The target is the bacterial copper chaperone CopZ.

Target sequence: MTKTYNITGMKCQGCVNTVTEKLSAVKGVDKVQVDLENKQVTIEGKPWKWSLKRALKGTKFELGDEI

Starting nanobody, numbered sequentially along the chain: QVQLVESGGGLVQPGGSLRLSCAASGSIFSMNIIGWYRQAPGKQRELVAHISSYGRTAYADSVKGRFTISRDNAKNTVYLQMNSLKPEDTAVYYCNEITYWLARITADDVPEGASWGQGTQVTVSS

Predicted structure:
Amino acid sequence: MTKTYNITGMKCQGCVNTVTEKLSAVKGVDKVQVDLENKQVTIEGKPWKWSLKRALKGTKFELGDEI
Amino acid sequence: QVQLVESGGGLVQPGGSLRLSCAASGSIFSMNIIGWYRQAPGKQRELVAHISSYGRTAYADSVKGRFTISRDNAKNTVYLQMNSLKPEDTAVYYCNEITYWLARITADDVPEGASWGQGTQVTVSS
């Protein structure tokens, strides 16, 4: 299962690295691909959206709507 | 822009060890994930290990328990420690940036349009 989300707050490669690290640790995530240019992240696997949002808690990044 | 140079290859006997180096011309933190790939003659290039900017690692099943990927950000270098080498590990080894994280590595994980260096030859022969 593959889903793409908008993500806010991401402006640089360091942001990409942090988002990747946080989301890759979520149970059920098999692949994380961050698109800095389009401000999107693509997730493969079967994680709950809430778990993805929780993984970004405490950062400036917010997981938005599914595309 | 950051360039990556592979080194440390050589000729070893089965069961031997080598440590490969992937040296960057600048900060490797500017790259998200760095992977080691290999290509044997007549075969497709395959990803064998990768490491995130914060040190999370993953390995192909064919090298698990024998290869260890690590990074030294102060030296802008990623290493591949290869132990218990087998003849089937014979290949040219390349490092390159990967723009996505994988929990499990498969044969299809080669970045499209990637620019590759010369690599470093590893030959395992009795």

All structures and binding effects here are computed estimates that experiments would have to confirm.

The first variant is I98M, at a CDR3 position that makes no consistent contact with the target. When it is modeled, the complex is stabilized. Methionine makes no consistent contact either, so the interface doesn't explain the gain. I98M is carried forward in the running best.

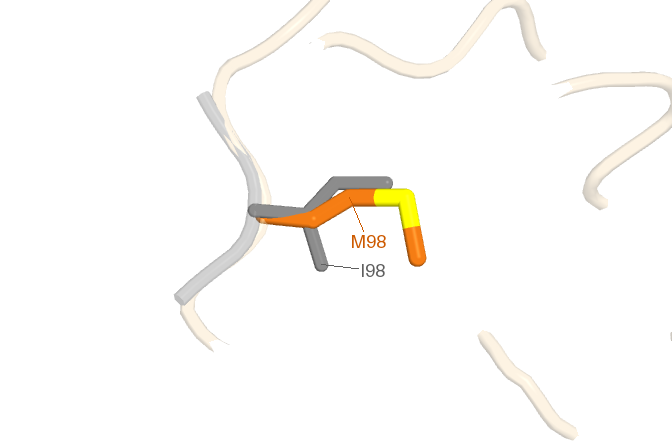
I98M, with no target residue near enough to draw; close-ups show the old side chain in gray, the new in orange and target residues in blue. Each close-up shows one of several predicted models, with close polar atoms joined by dashes; the text goes by what most predictions agree on, which may be fewer bonds.

Next door, T99S removes a methyl group from a threonine that grazes target Q33 and V34. The predicted verdict is a loss. Serine brushes only Q33, although binder Y54 gains contact with target T18. Threonine's branched side chain may help hold this stretch of CDR3 in shape.

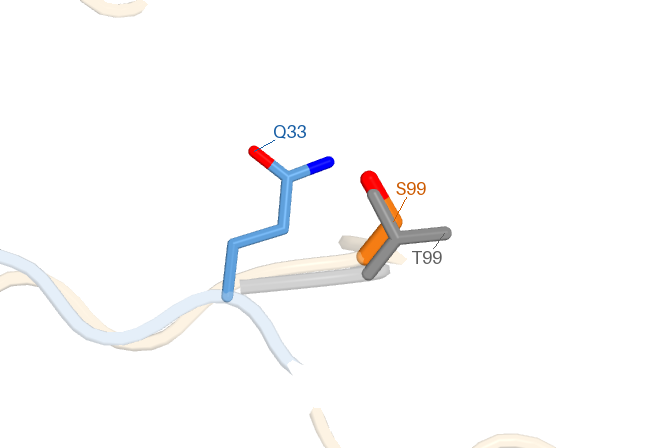
T99S beside target Q33.

T99Y+L102Q puts a ring at that same threonine and a polar amide in place of the leucine resting against target K31. Binding drops sharply, per the model. The nanobody can't be placed reliably, so there are no contacts to read and neither edit can be singled out.

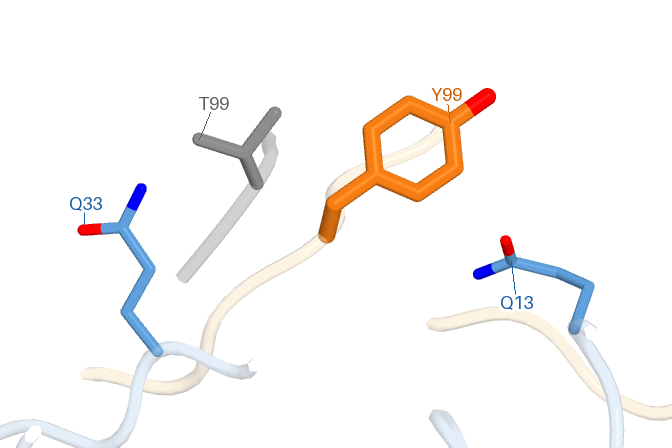
T99Y with target Q13 and Q33.

R104E reverses the charge of a CDR3 arginine that only skims target D30. The modeled complex is strongly destabilized. Glutamate finds no lasting partner, and CDR1 contacts shift: binder N32 lets go of target N17 and T20, while binder M31 picks up target Q13 and N17. Repulsion from the acidic D30 is a plausible cause.

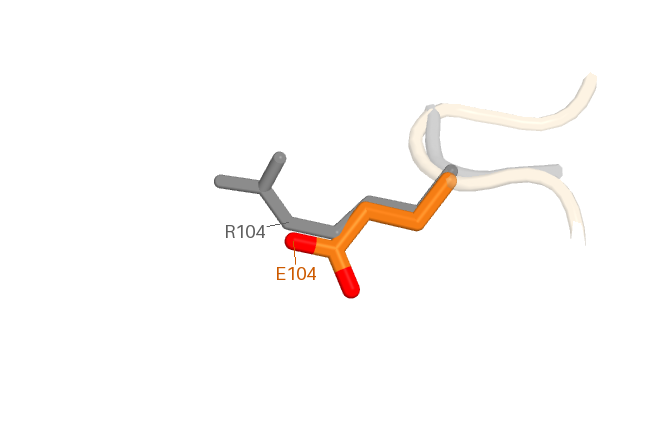
R104E, with no target residue near enough to draw.

Y100Q replaces the CDR3 tyrosine lying across target K31 and Q33. The computed result is a large loss, with no trustworthy bound arrangement. The ring probably gives those long side chains a flat surface that a flexible glutamine can't supply.

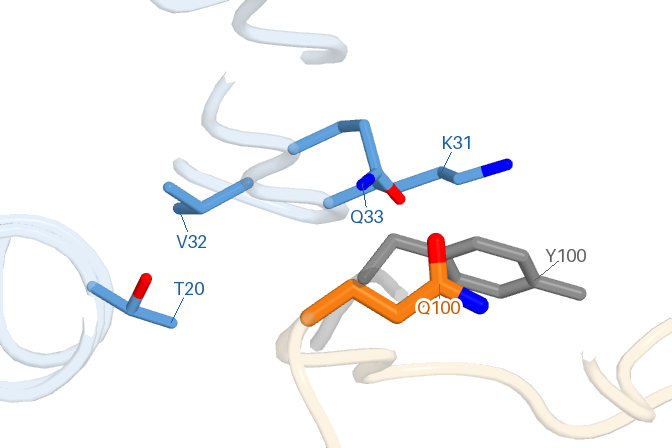
Y100Q with target T20, K31, V32 and Q33.

S30R+N32K adds positive charge to CDR1, where S30 grazes target Q13 and N32 sits against target N17 and T20, hydrogen-bonding to the latter. Predicted binding drops. The arginine has no regular partner and the lysine just reaches Q13. Binder R56 gains a salt bridge to target E21, but binder S53 and W101 lose packing against target N17 and V32, respectively. Losing the short asparagine's fit against the helix may be the cost, though this pair can't establish that.

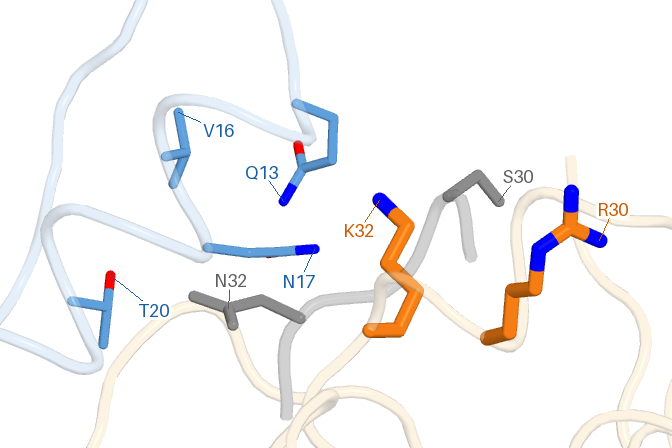
S30R+N32K with target Q13, V16, N17 and T20.

S30D+L102F puts an acid at the serine near target Q13 and enlarges the leucine on target K31. In the model, the complex is severely destabilized. No dependable placement emerges, so the contacts can't say whether the charge, the bulk or both are responsible.

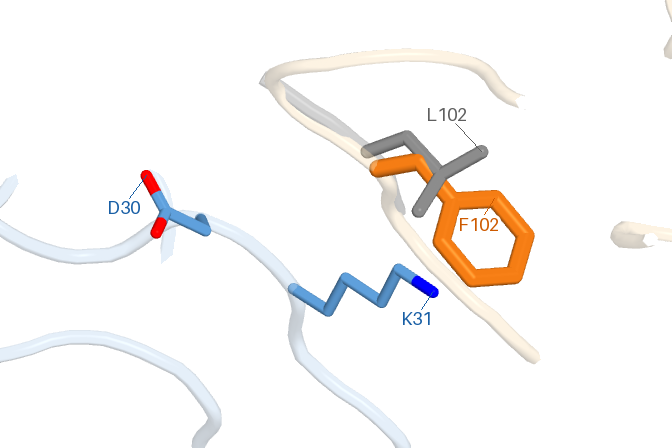
L102F with target D30 and K31.

L102T swaps that same leucine on target K31 for a smaller residue with a hydroxyl. The predicted verdict is a gain. Threonine keeps the K31 contact and adds a hydrogen bond to the backbone of target D30, while binder D109 forms a salt bridge with K31. A short polar side chain seems to suit the exposed backbone here, and it may leave the lysine room to reach the aspartate. L102T joins I98M in the running best.

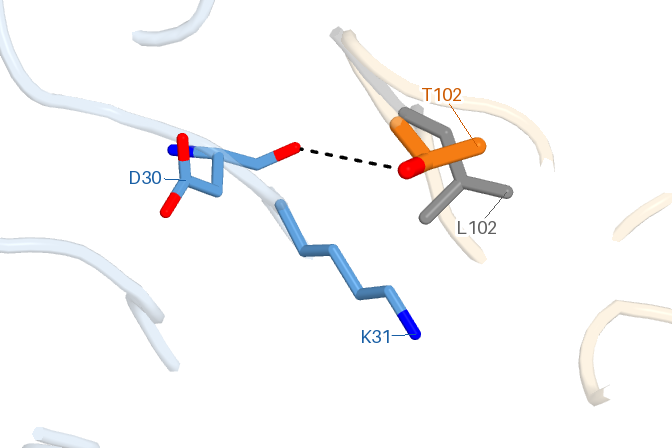
L102T with target D30 and K31.

E112D shortens a CDR3 glutamate that has no regular partner on the target. Binding holds about steady, per the model. Aspartate keeps the charge and likewise stays out of the interface, which probably explains the indifference. The edit isn't kept.

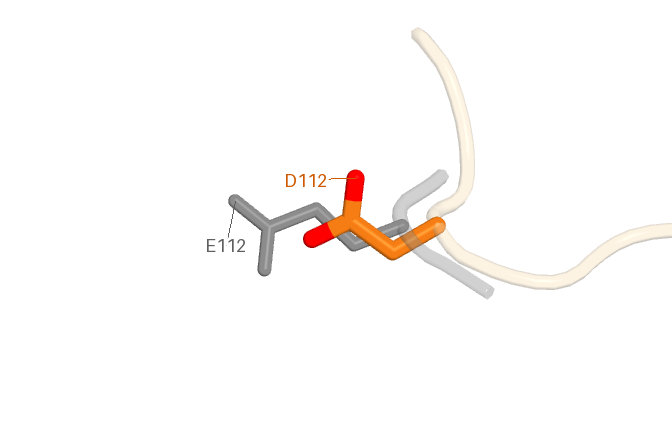
E112D, with no target residue near enough to draw.

D109Y replaces the aspartate now paired with target K31. When it is modeled, the complex is destabilized. Tyrosine makes no lasting contact, and packing is also lost between binder T102 and K31 and between binder F29 and target N17. The salt bridge appears to contribute, perhaps partly by holding the lysine against CDR3.

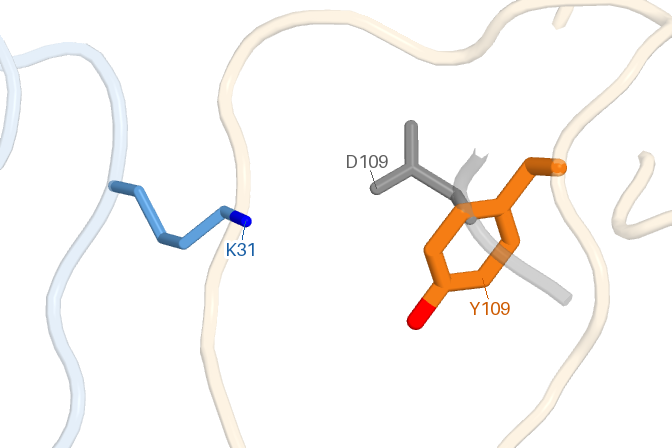
D109Y beside target K31.

Y100F+A103L takes the hydroxyl off the ring covering target K31 and Q33, and enlarges an alanine that touches target D30 and shares a backbone hydrogen bond with it. The computed verdict is a heavy loss. Both new residues keep those contacts, so the local picture doesn't explain it. The visible change is in CDR1, where binder F29 and N32 lose contacts with target N17 and binder M31 engages N17 and target G14. The nanobody may sit differently, but I can't assign that to either edit.

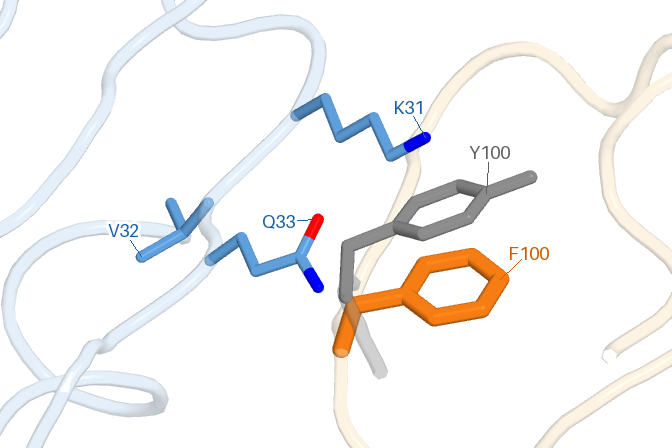
Y100F with target K31, V32 and Q33.

S30R now comes alone, at the serine that skims target Q13. Predicted binding is essentially unchanged, and the running best keeps serine. Arginine also just skims Q13, while binder F29 loses its packing against target N17. This tolerance points to N32K as the likelier problem in the earlier pair, although the background has since changed.

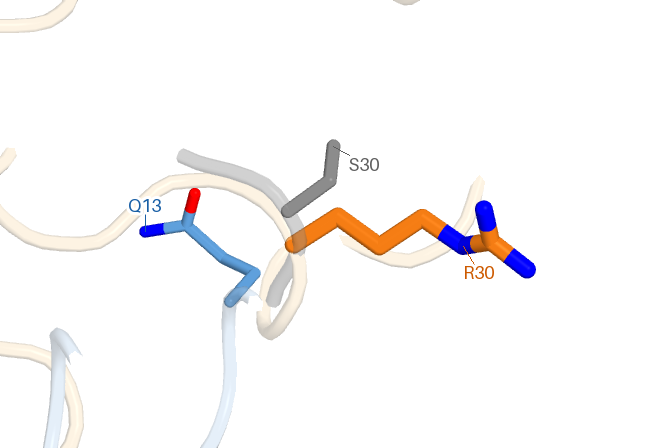
S30R beside target Q13.

F29P+T102I alters two loops. Binder F29 leans on target N17 and hydrogen-bonds to it through the backbone, while T102 touches target K31 and bonds to the backbone of target D30. The modeled complex is greatly destabilized and has no reliable geometry. Proline restricts the backbone and lacks an amide hydrogen, and isoleucine lacks the hydroxyl, so either could be at fault.

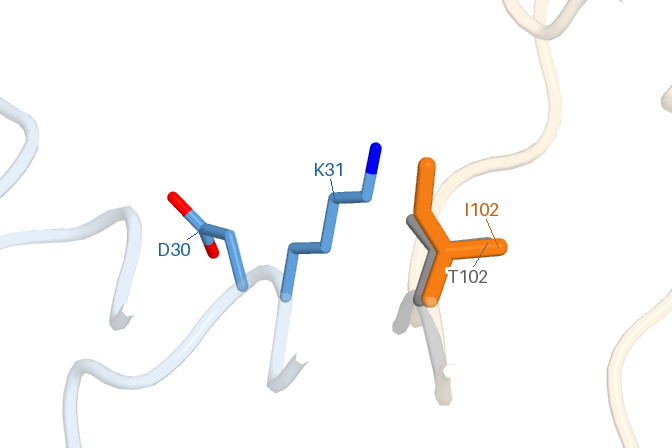
T102I with target D30 and K31.

T102Q keeps that position polar but lengthens the side chain serving target D30 and K31. The prediction is a large loss. Glutamine still lies against K31, but the hydrogen bond to the D30 backbone disappears, as does the salt bridge from binder D109. Polarity alone apparently isn't enough, and the site seems to need a donor close to the binder's main chain.

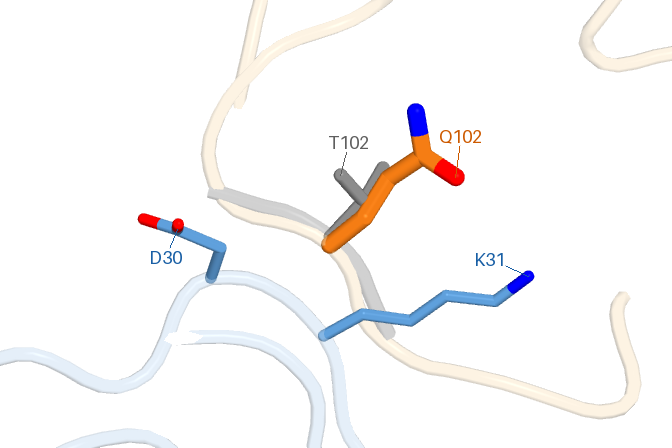
T102Q with target D30 and K31.

S53T+W101S adds a methyl to the CDR2 serine that touches and hydrogen-bonds to target N17. It also removes the CDR3 tryptophan that rests on target S24 and V32 and pairs with V32 backbone to backbone. Binding falls steeply, per the model, and no credible placement remains. I suspect the loss of the large indole surface, but the variant doesn't separate the edits.

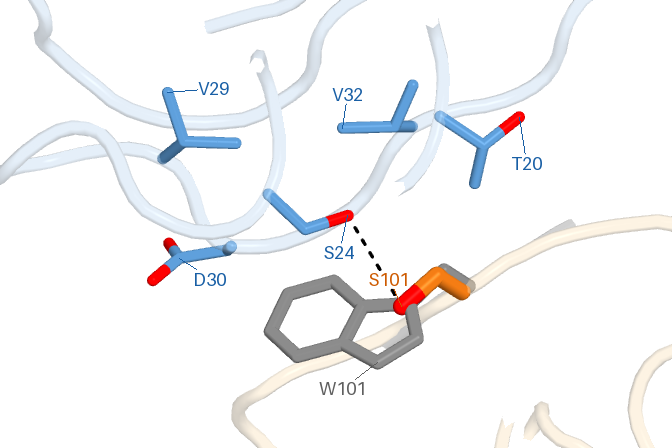
W101S with target T20, S24, V29, D30 and V32.

S52T+Y54W changes CDR2 where it faces the target helix, with S52 grazing target E21 and Y54 lying on target N17 and E21. When the pair is modeled, the complex is stabilized. T52 makes no consistent contact, and W54 covers target T20 and E21. Binder F29 and S53 give up hydrogen bonds to N17, but binder T99 gains one to target Q33, and binder W101 extends over target D30 and K31. The larger ring may settle the nanobody closer to the strand, though neither edit is tested alone. Both enter the running best.

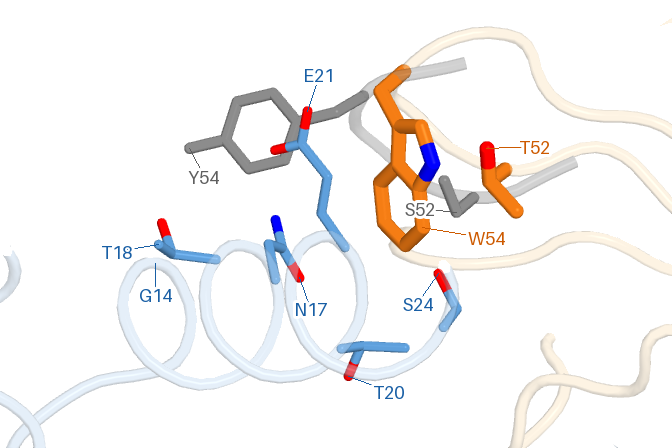
S52T+Y54W with target N17, T18, T20, E21 and S24.

W54L+W101Y shrinks two tryptophans: W54 on target T20 and E21, and W101 across target S24 and V29 through V32. The predicted verdict is a major loss. Leucine holds only E21, and tyrosine keeps just S24 and the backbone bond to V32. Binder T52 and R56 gain helix contacts, but binder T99 loses its bond to target Q33. Reduced surface coverage is the likely reason, with each position's share unknown.

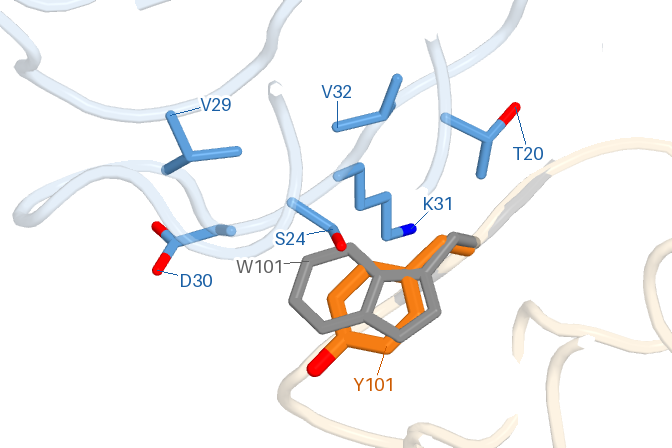
W101Y with target T20, S24, V29, D30, K31 and V32.

S53I puts a branched hydrophobic group at a serine that by now only brushes target N17. Predicted binding drops sharply. Isoleucine makes fuller contact with N17, but binder W54 comes off target T20. Extra bulk against a polar asparagine may displace the neighboring tryptophan from a more useful position.

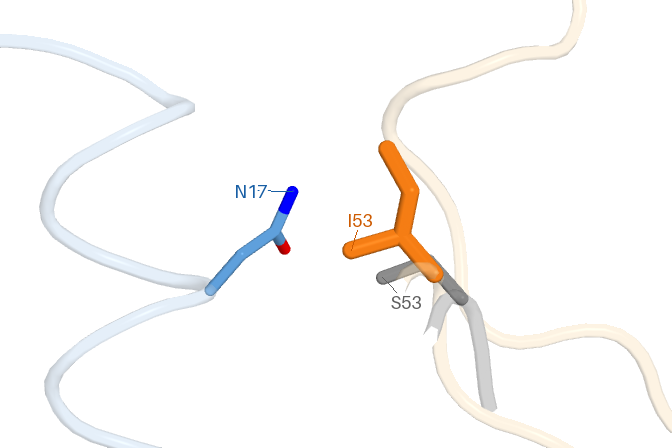
S53I beside target N17.

The best design overall is S52T+Y54W+I98M+L102T. It is predicted to bind far better than the starting nanobody, and its interface is modeled with confidence.

Final sequence: QVQLVESGGGLVQPGGSLRLSCAASGSIFSMNIIGWYRQAPGKQRELVAHITSWGRTAYADSVKGRFTISRDNAKNTVYLQMNSLKPEDTAVYYCNEMTYWTARITADDVPEGASWGQGTQVTVSS

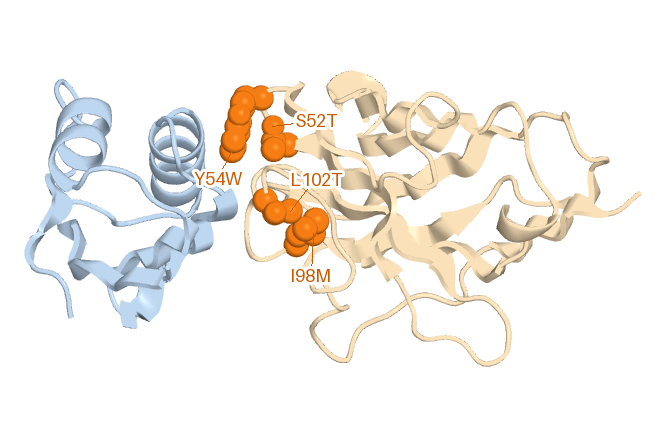
The whole final complex, with the target in pale blue, the binder in pale orange and the side chains changed by S52T+Y54W+I98M+L102T as orange spheres.

The predictions favor a binder whose CDR3 runs along the target strand from D30 to Q33, with backbone hydrogen bonds from binder W101 to target V32 and from binder A103 to target D30. They prefer an aromatic ring at binder position 100, tryptophan at 101 to span helix and strand, and threonine at 99 beside target Q33. Around target K31 they favor a compact threonine at 102 and an acid at 109. Against the helix, the preferred arrangement has binder W54, introduced together with T52, over target T20 and E21, with binder N32 hydrogen-bonding to target N17 and binder R56 to target S24. Methionine at binder position 98 is favored for reasons the contacts don't show.

On the binder, the models argue against hydrophobic bulk at 53, a long side chain at 102, an acid at 104 and removal of the ring at 100 or the charge at 109. On the weaker evidence of paired edits, they also discourage lysine at 32 and smaller replacements for the tryptophans at 54 and 101.